User: The target is an SRPBCC family protein from an Actinomycetes bacterium: MAELTTGSTEIAAAPDAVMRVLTDFGAYPEWAGVKTAEVRATDATGRPSEVEMTVSQMGFEAAYTLAYDYAPDDGGFSWTTKEATGVVKDVQGSYVLQPDGQGTNVTYELALELTISLPGFLKRQAEKQVISMALEGLKQRVEGT

The starting binder is an antibody Fv: VH: QVQLVQSGAEVKKPGESVKVSCKASGYTFTDYDIHWVRQAPGQGLEWMGWIDPSSGSTQYNEKFKGRVTITADKSTSTAYMELSSLRSEDTAVYYCARETETGLYWGQGTTVTVSS VL: DIQMTQSPSSLSASVGDRVTITCKASQNINYYLAWYQQKPGKAPKLLISSFNKLQSGVPSRFSGSGSGTDFTLTISSLQPEDFATYFCQQLYNAPLTFGQGTKVEIK

Where do they meet?

Advisor: All structures and binding outcomes here are computed predictions, with no experimental measurements behind them. Binder residues carry VH or VL and are numbered sequentially along each chain; unlabelled residues are the target's.

The site centers on a loop, Ile116 to Pro119, and the helix beginning at Gly120. VH Trp50 lies against Ser117, Leu118 and Pro119. VH Asp33 and VH Glu99 hydrogen-bond to the backbone of Gly120 and Phe121 respectively, while VH Tyr32 rests on Phe121. VL Tyr32 covers Leu118 and Leu122, and CDR-L3 runs alongside Ile116 and Ser117.

User: What happens in the opening round, VH Trp50→Phe + VH Gln59→His + VL Leu91→His?

Advisor: Predicted binding is far weaker than for the starting design, our baseline. The variant has no reliable placement on the target. Shrinking VH Trp50 in CDR-H2 may leave Ser117 to Pro119 poorly covered, though the other swaps, both at light contacts, could contribute.

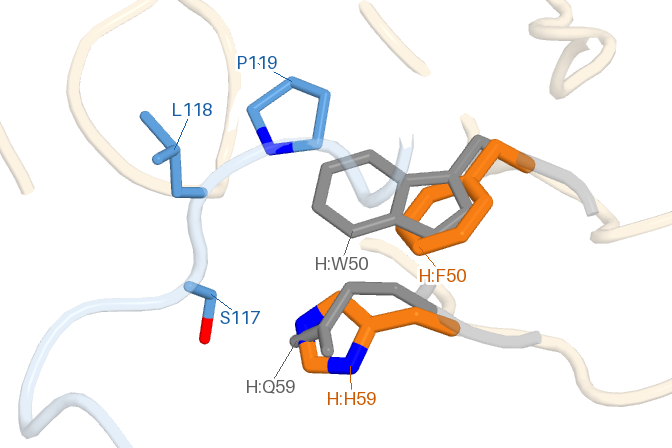
VH Trp50→Phe + VH Gln59→His are overlaid on the baseline pose near Ser117, Leu118 and Pro119, with old side chains gray, new ones orange and target residues blue. Each close-up shows one of several predicted models, with close polar atoms joined by dashes; some don't hold up in repeat predictions, and the text doesn't count them.

User: What about VL Leu91→Phe + VL Asn93→His?

Advisor: This is expected to be a much weaker binder. In CDR-L3, VL Asn93 contacts Ile116 and hydrogen-bonds to the Ser117 backbone, while VL Leu91 grazes Leu118, Pro119 and Leu122. Two rings may fit poorly here, but the new pose is too uncertain to tell.

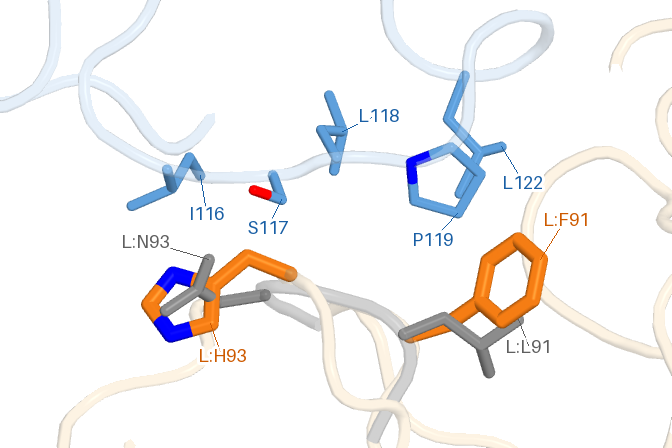
VL Asn93→His + VL Leu91→Phe are overlaid near Ile116, Ser117, Leu118 and Leu122.

User: And VH Asp33→Asn + VL Tyr32→Trp?

Advisor: Predicted binding is far weaker, with no dependable pose. The CDR-H1 swap removes a charge facing the Gly120 backbone, and the CDR-L1 swap enlarges the ring against Leu118 and Leu122. Either could be responsible.

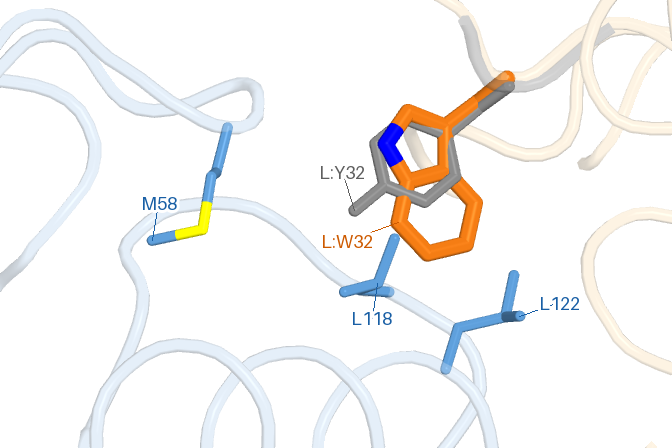
VL Tyr32→Trp is overlaid beside Met58, Leu118 and Leu122.

User: How does VL Asn30→Gly + VL Tyr92→Arg fare?

Advisor: It gives much weaker predicted binding and no clear docking position. Glycine removes the CDR-L1 side chain touching Gly59, and arginine puts a charge where a ring meets Ile116. Lost packing is a plausible cause.

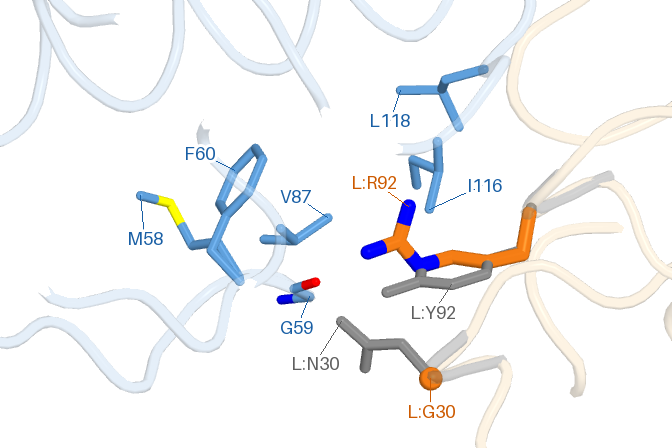
VL Tyr92→Arg + VL Asn30→Gly are overlaid near Gly59, Phe60 and Ile116.

User: What does VL Leu91→Tyr + VL Ala94→Ser do?

Advisor: The result is expected to be a far weaker binder, and its placement is unresolved. VL Ala94 bonds to Ser117 backbone to backbone, which serine could in principle also do. Tyrosine might crowd Leu118 and Leu122, but neither swap is isolated.

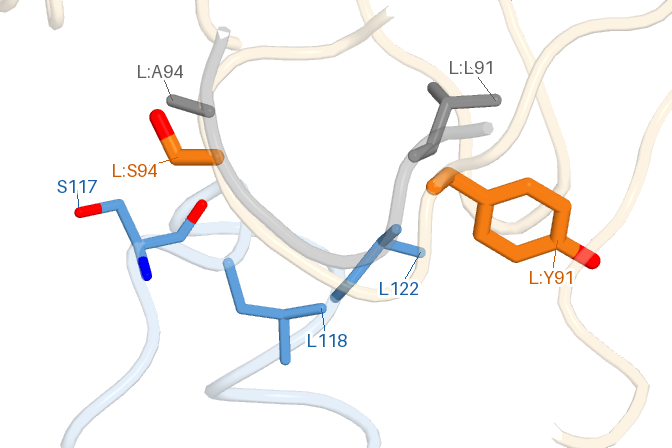
VL Leu91→Tyr + VL Ala94→Ser are overlaid near Ser117, Leu118 and Leu122.

User: And VH Tyr32→Ser + VH Asp33→Phe + VH Thr102→Phe?

Advisor: Predicted binding is much weaker. These swaps remove the ring against Phe121 and the hydrogen-bond acceptor for Gly120, and add bulk where CDR-H3 brushes Leu122. Without a trustworthy pose, a loosened hold on the helix is only an inference.

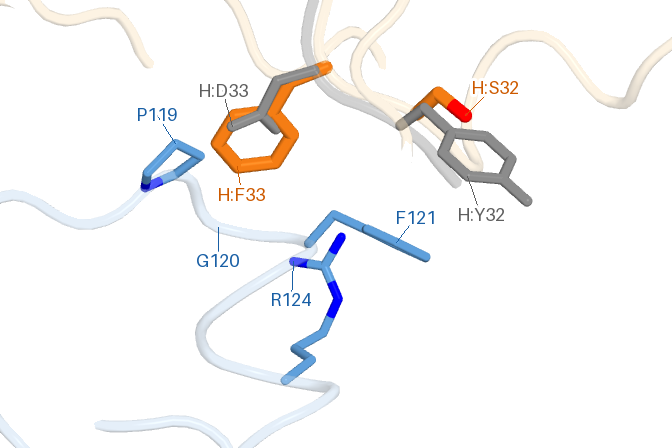
VH Asp33→Phe + VH Tyr32→Ser are overlaid near Gly120, Phe121 and Arg124.

User: What about VL Asn30→His + VL Leu91→Thr + VL Tyr92→Phe?

Advisor: This too is expected to be a far weaker binder. The original side chains meet Gly59, the Leu118 region and Ile116 respectively, and the new contacts cannot be assigned reliably. Even the removal of a single hydroxyl at VL 92 cannot be cleared of blame.

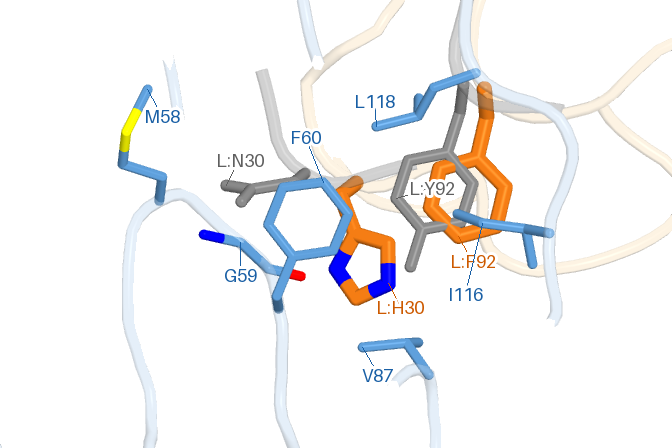
VL Tyr92→Phe + VL Asn30→His are shown with Gly59, Phe60 and Ile116.

User: How about VH Asp52→Phe + VH Glu101→Asp + VL Tyr32→Ile?

Advisor: Predicted binding is about the same, so the baseline stays. In CDR-H2, VH Phe52 rests against Glu3 and Arg124, where aspartate only grazes Arg124. VH 101 in CDR-H3 remains marginal. VL Ile32 makes lighter contact with Leu118 and Leu122 than tyrosine does, while VL Asn30 and VL Tyr92 pick up Phe60. Gains and losses may cancel.

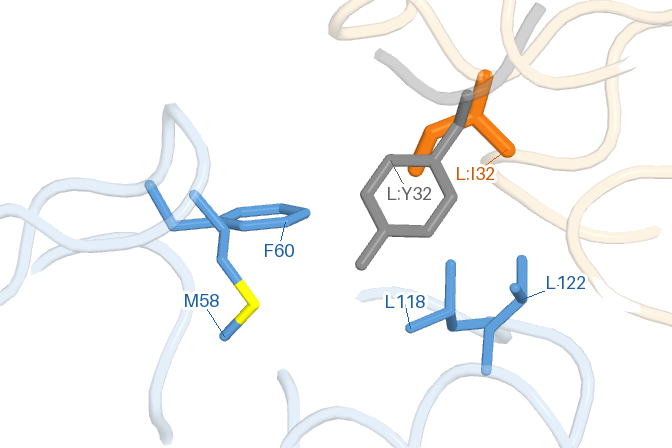
VL Tyr32→Ile is shown with Met58, Phe60, Leu118 and Leu122.

User: What comes of VH Asp33→Glu + VL Asn30→Asp?

Advisor: Predicted binding is far weaker, and no convincing pose emerges. One swap lengthens the acid facing Gly120; the other puts a charge against Gly59, where shedding water could be costly. This round cannot separate them.

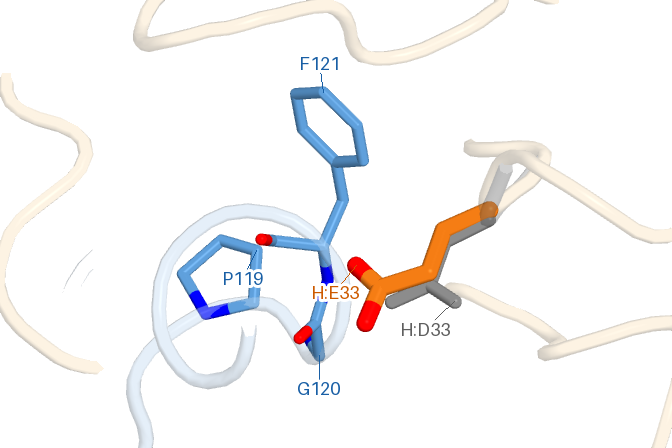
VH Asp33→Glu is overlaid near Pro119, Gly120 and Phe121.

User: And VH Thr102→Asp + VL Asn30→Phe + VL Tyr31→Phe?

Advisor: Predicted binding is stronger, and all three swaps enter the baseline. VL Phe30 keeps the Gly59 contact and reaches Glu61. VL Phe31 settles against Met58, whereas the tyrosine has no consistent partner. VH Asp102 merely brushes Phe121 instead of Leu122.

Hydrogen bonds also appear from VL Tyr32 to the Met58 backbone, VL Tyr92 to the Gly59 backbone, and VH Gln59 to Ser117. The nonpolar rings may help seat CDR-L1 on this second target loop.

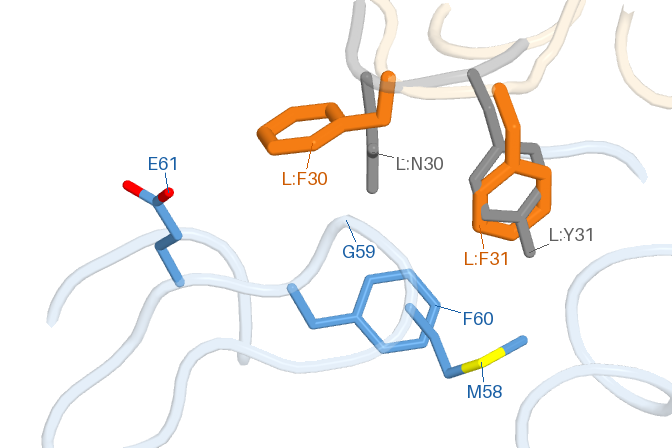
VL Asn30→Phe + VL Tyr31→Phe are shown with Met58, Gly59 and Glu61.

User: What does VH Trp50→His + VH Glu99→Tyr do?

Advisor: It makes predicted binding much weaker than the new baseline's, leaving the pose uncertain. Histidine offers less surface to Ser117, Leu118 and Pro119. In CDR-H3, tyrosine may be too bulky where glutamate touches Phe121 and bonds to its backbone.

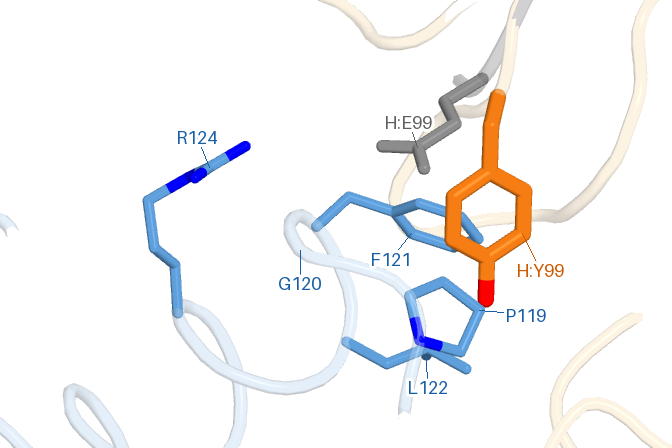
VH Glu99→Tyr is overlaid near Pro119, Phe121 and Leu122.

User: And VH Glu99→Leu + VH Asp102→Gly?

Advisor: This is expected to be a stronger binder, and it becomes the baseline. VH Leu99 gives up the bond to the Phe121 backbone and nestles against Pro119 and Leu122, while VH Gly102 only skims Leu122. VH Asp52 gains a salt bridge to Arg124 and VL Tyr92 closes onto Gly59, although VH Gln59 loses its Ser117 bond and VL Leu91 its Pro119 packing. Removing two acids beside a hydrophobic patch plausibly outweighs those losses.

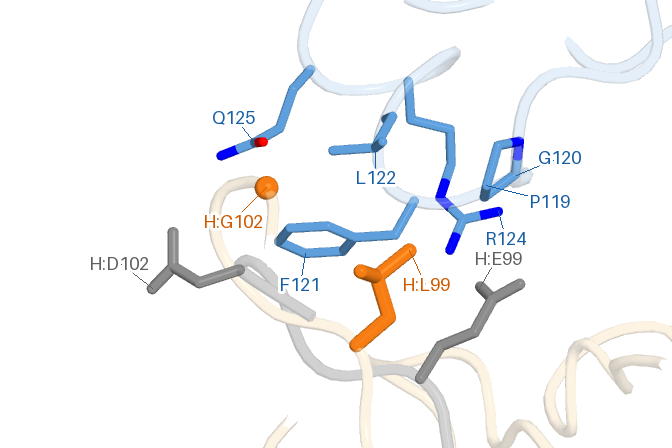
VH Glu99→Leu + VH Asp102→Gly are shown with Pro119, Phe121 and Leu122.

User: How does VH Thr100→Ile + VL Asn93→Gly fare?

Advisor: Predicted binding is far weaker, with no settled placement. VH Thr100 in CDR-H3 hardly reaches Phe121, whereas VL Asn93 engages both Ile116 and the Ser117 backbone. Both rounds replacing that asparagine fare badly, suggesting it matters, though neither changes it alone.

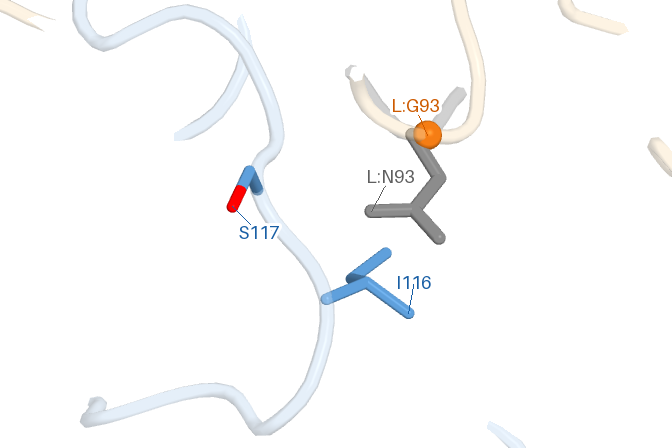
VL Asn93→Gly is overlaid beside Ile116 and Ser117.

User: What about VH Gly102→Phe + VL Phe31→Lys + VL Tyr32→Arg?

Advisor: A much weaker binder is expected. VH Phe102 finds no lasting contact, and VL Lys31 loses Met58. VL Arg32 keeps the Met58 backbone bond and the Leu118 contact, but lacks tyrosine's packing against Met58 and Leu122. VL Tyr92 also lets go of Gly59, and VH Trp50 of Ser117. Positive charges seem poor substitutes for rings on this nonpolar surface.

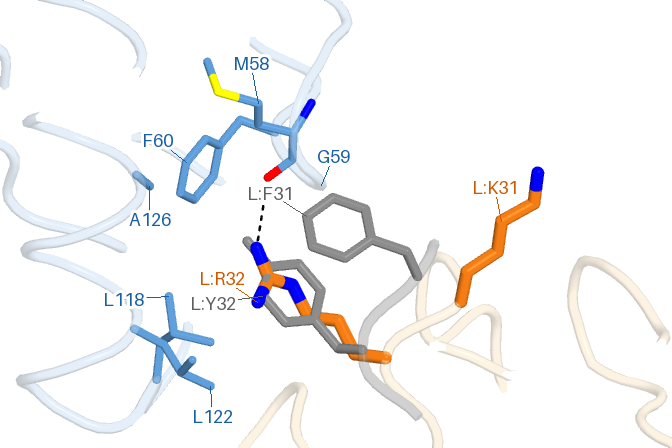
VL Tyr32→Arg + VL Phe31→Lys are shown with Met58, Leu118 and Leu122.

User: And VH Tyr32→Pro + VH Asp33→Glu?

Advisor: Predicted binding is stronger, so both swaps join the baseline. VH Pro32 retains contact with Phe121. Like the baseline's aspartate, VH Glu33 bonds to the Gly120 and Phe121 backbone, and it adds packing against Pro119 and Gly120. An acid suits the exposed backbone NH groups at a helix's start.

VH Asp31 gains Phe121 and takes over the Arg124 salt bridge from VH Asp52. VL Leu91 presses onto Leu122, while VH Trp50 loses Serving contact with Ser117. The same glutamate fares badly alongside VL Asn30→Asp, so that result probably reflects its partner swap or its surroundings.

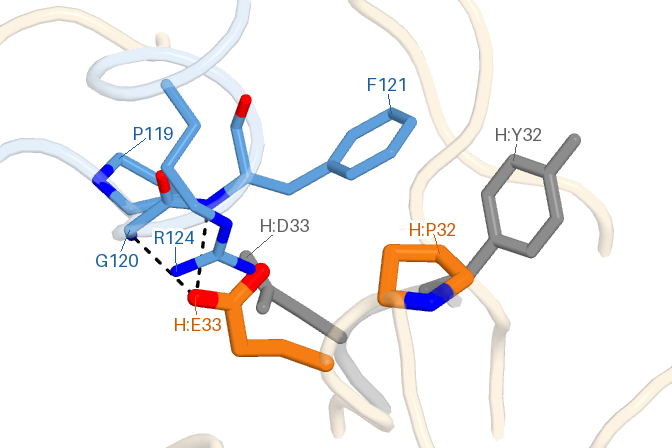
VH Asp33→Glu + VH Tyr32→Pro are shown with Pro119, Gly120, Phe121 and Arg124.

User: What happens with VH Glu33→Ile + VL Leu91→Phe?

Advisor: Predicted binding is far weaker, and the binder adopts a different pose. Isoleucine's side chain cannot accept the backbone hydrogen bonds, and it lies against Arg124, Gln125 and Lys128 instead. VL Phe91 still meets Leu122. The acid may anchor the pose, though the added ring could also drive the shift.

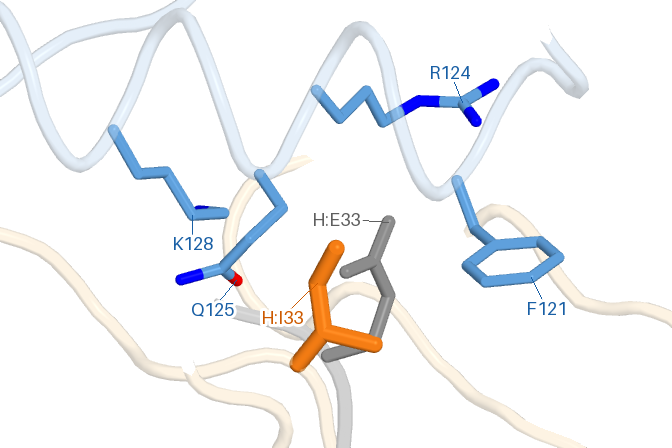
VH Glu33→Ile is shown near Arg124, Gln125 and Lys128, with the old binder laid onto the new pose.

User: And VH Asp31→Leu + VL Tyr32→Gly + VL Tyr92→Leu?

Advisor: This is expected to be a far weaker binder, with no reliable pose. The swaps remove the acid paired with Arg124 and both tyrosines bonding to the Met58 and Gly59 backbone. Those rings also cover Ile116, Leu118 and Leu122, so several supports probably go at once.

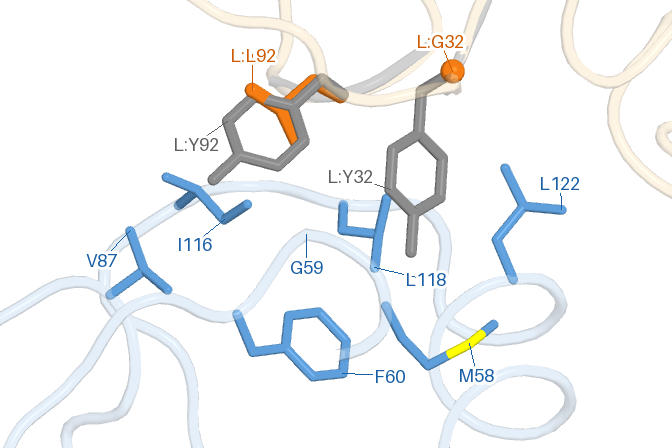
VL Tyr92→Leu + VL Tyr32→Gly are overlaid near Met58, Gly59, Ile116 and Leu122.

User: Which design is best overall, and what does this target want?

Advisor: The best combines VH Tyr32→Pro + VH Asp33→Glu + VH Glu99→Leu + VH Thr102→Gly + VL Asn30→Phe + VL Tyr31→Phe. Its predicted binding is far stronger than the starting design's, and its interface is confidently modelled.

Its sequence is: VH: QVQLVQSGAEVKKPGESVKVSCKASGYTFTDPEIHWVRQAPGQGLEWMGWIDPSSGSTQYNEKFKGRVTITADKSTSTAYMELSSLRSEDTAVYYCARLTEGGLYWGQGTTVTVSS VL: DIQMTQSPSSLSASVGDRVTITCKASQNIFFYLAWYQQKPGKAPKLLISSFNKLQSGVPSRFSGSGSGTDFTLTISSLQPEDFATYFCQQLYNAPLTFGQGTKVEIK

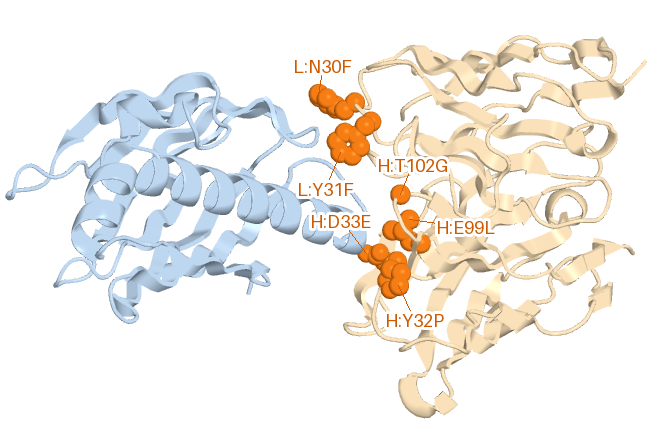
The whole final complex shows the target in pale blue, the binder in pale orange and side chains differing from the start as orange spheres.

The predictions favor an acid at VH 33 for the Gly120 and Phe121 backbone, and another at VH 31 for Arg124. Around them, they favor nonpolar cover for Leu118, Pro119, Phe121 and Leu122, supplied by VH Pro32, VH Trp50, VH Leu99, VL Leu91 and VL Leu96.

From Met58 to Glu61, they favor phenylalanines at VL 30 and VL 31, with tyrosines at VL 32 and VL 92 that both pack and hydrogen-bond. VL Asn93 and the VL Ala94 backbone hold the Ser117 backbone.

They disfavor designs that remove the VH 33 acid, shrink VH Trp50, replace VL Asn93, put rings at VL 91 or VH 102, or trade the VL aromatic contacts for positive charges. Since every round combines swaps, each single-position preference remains an inference.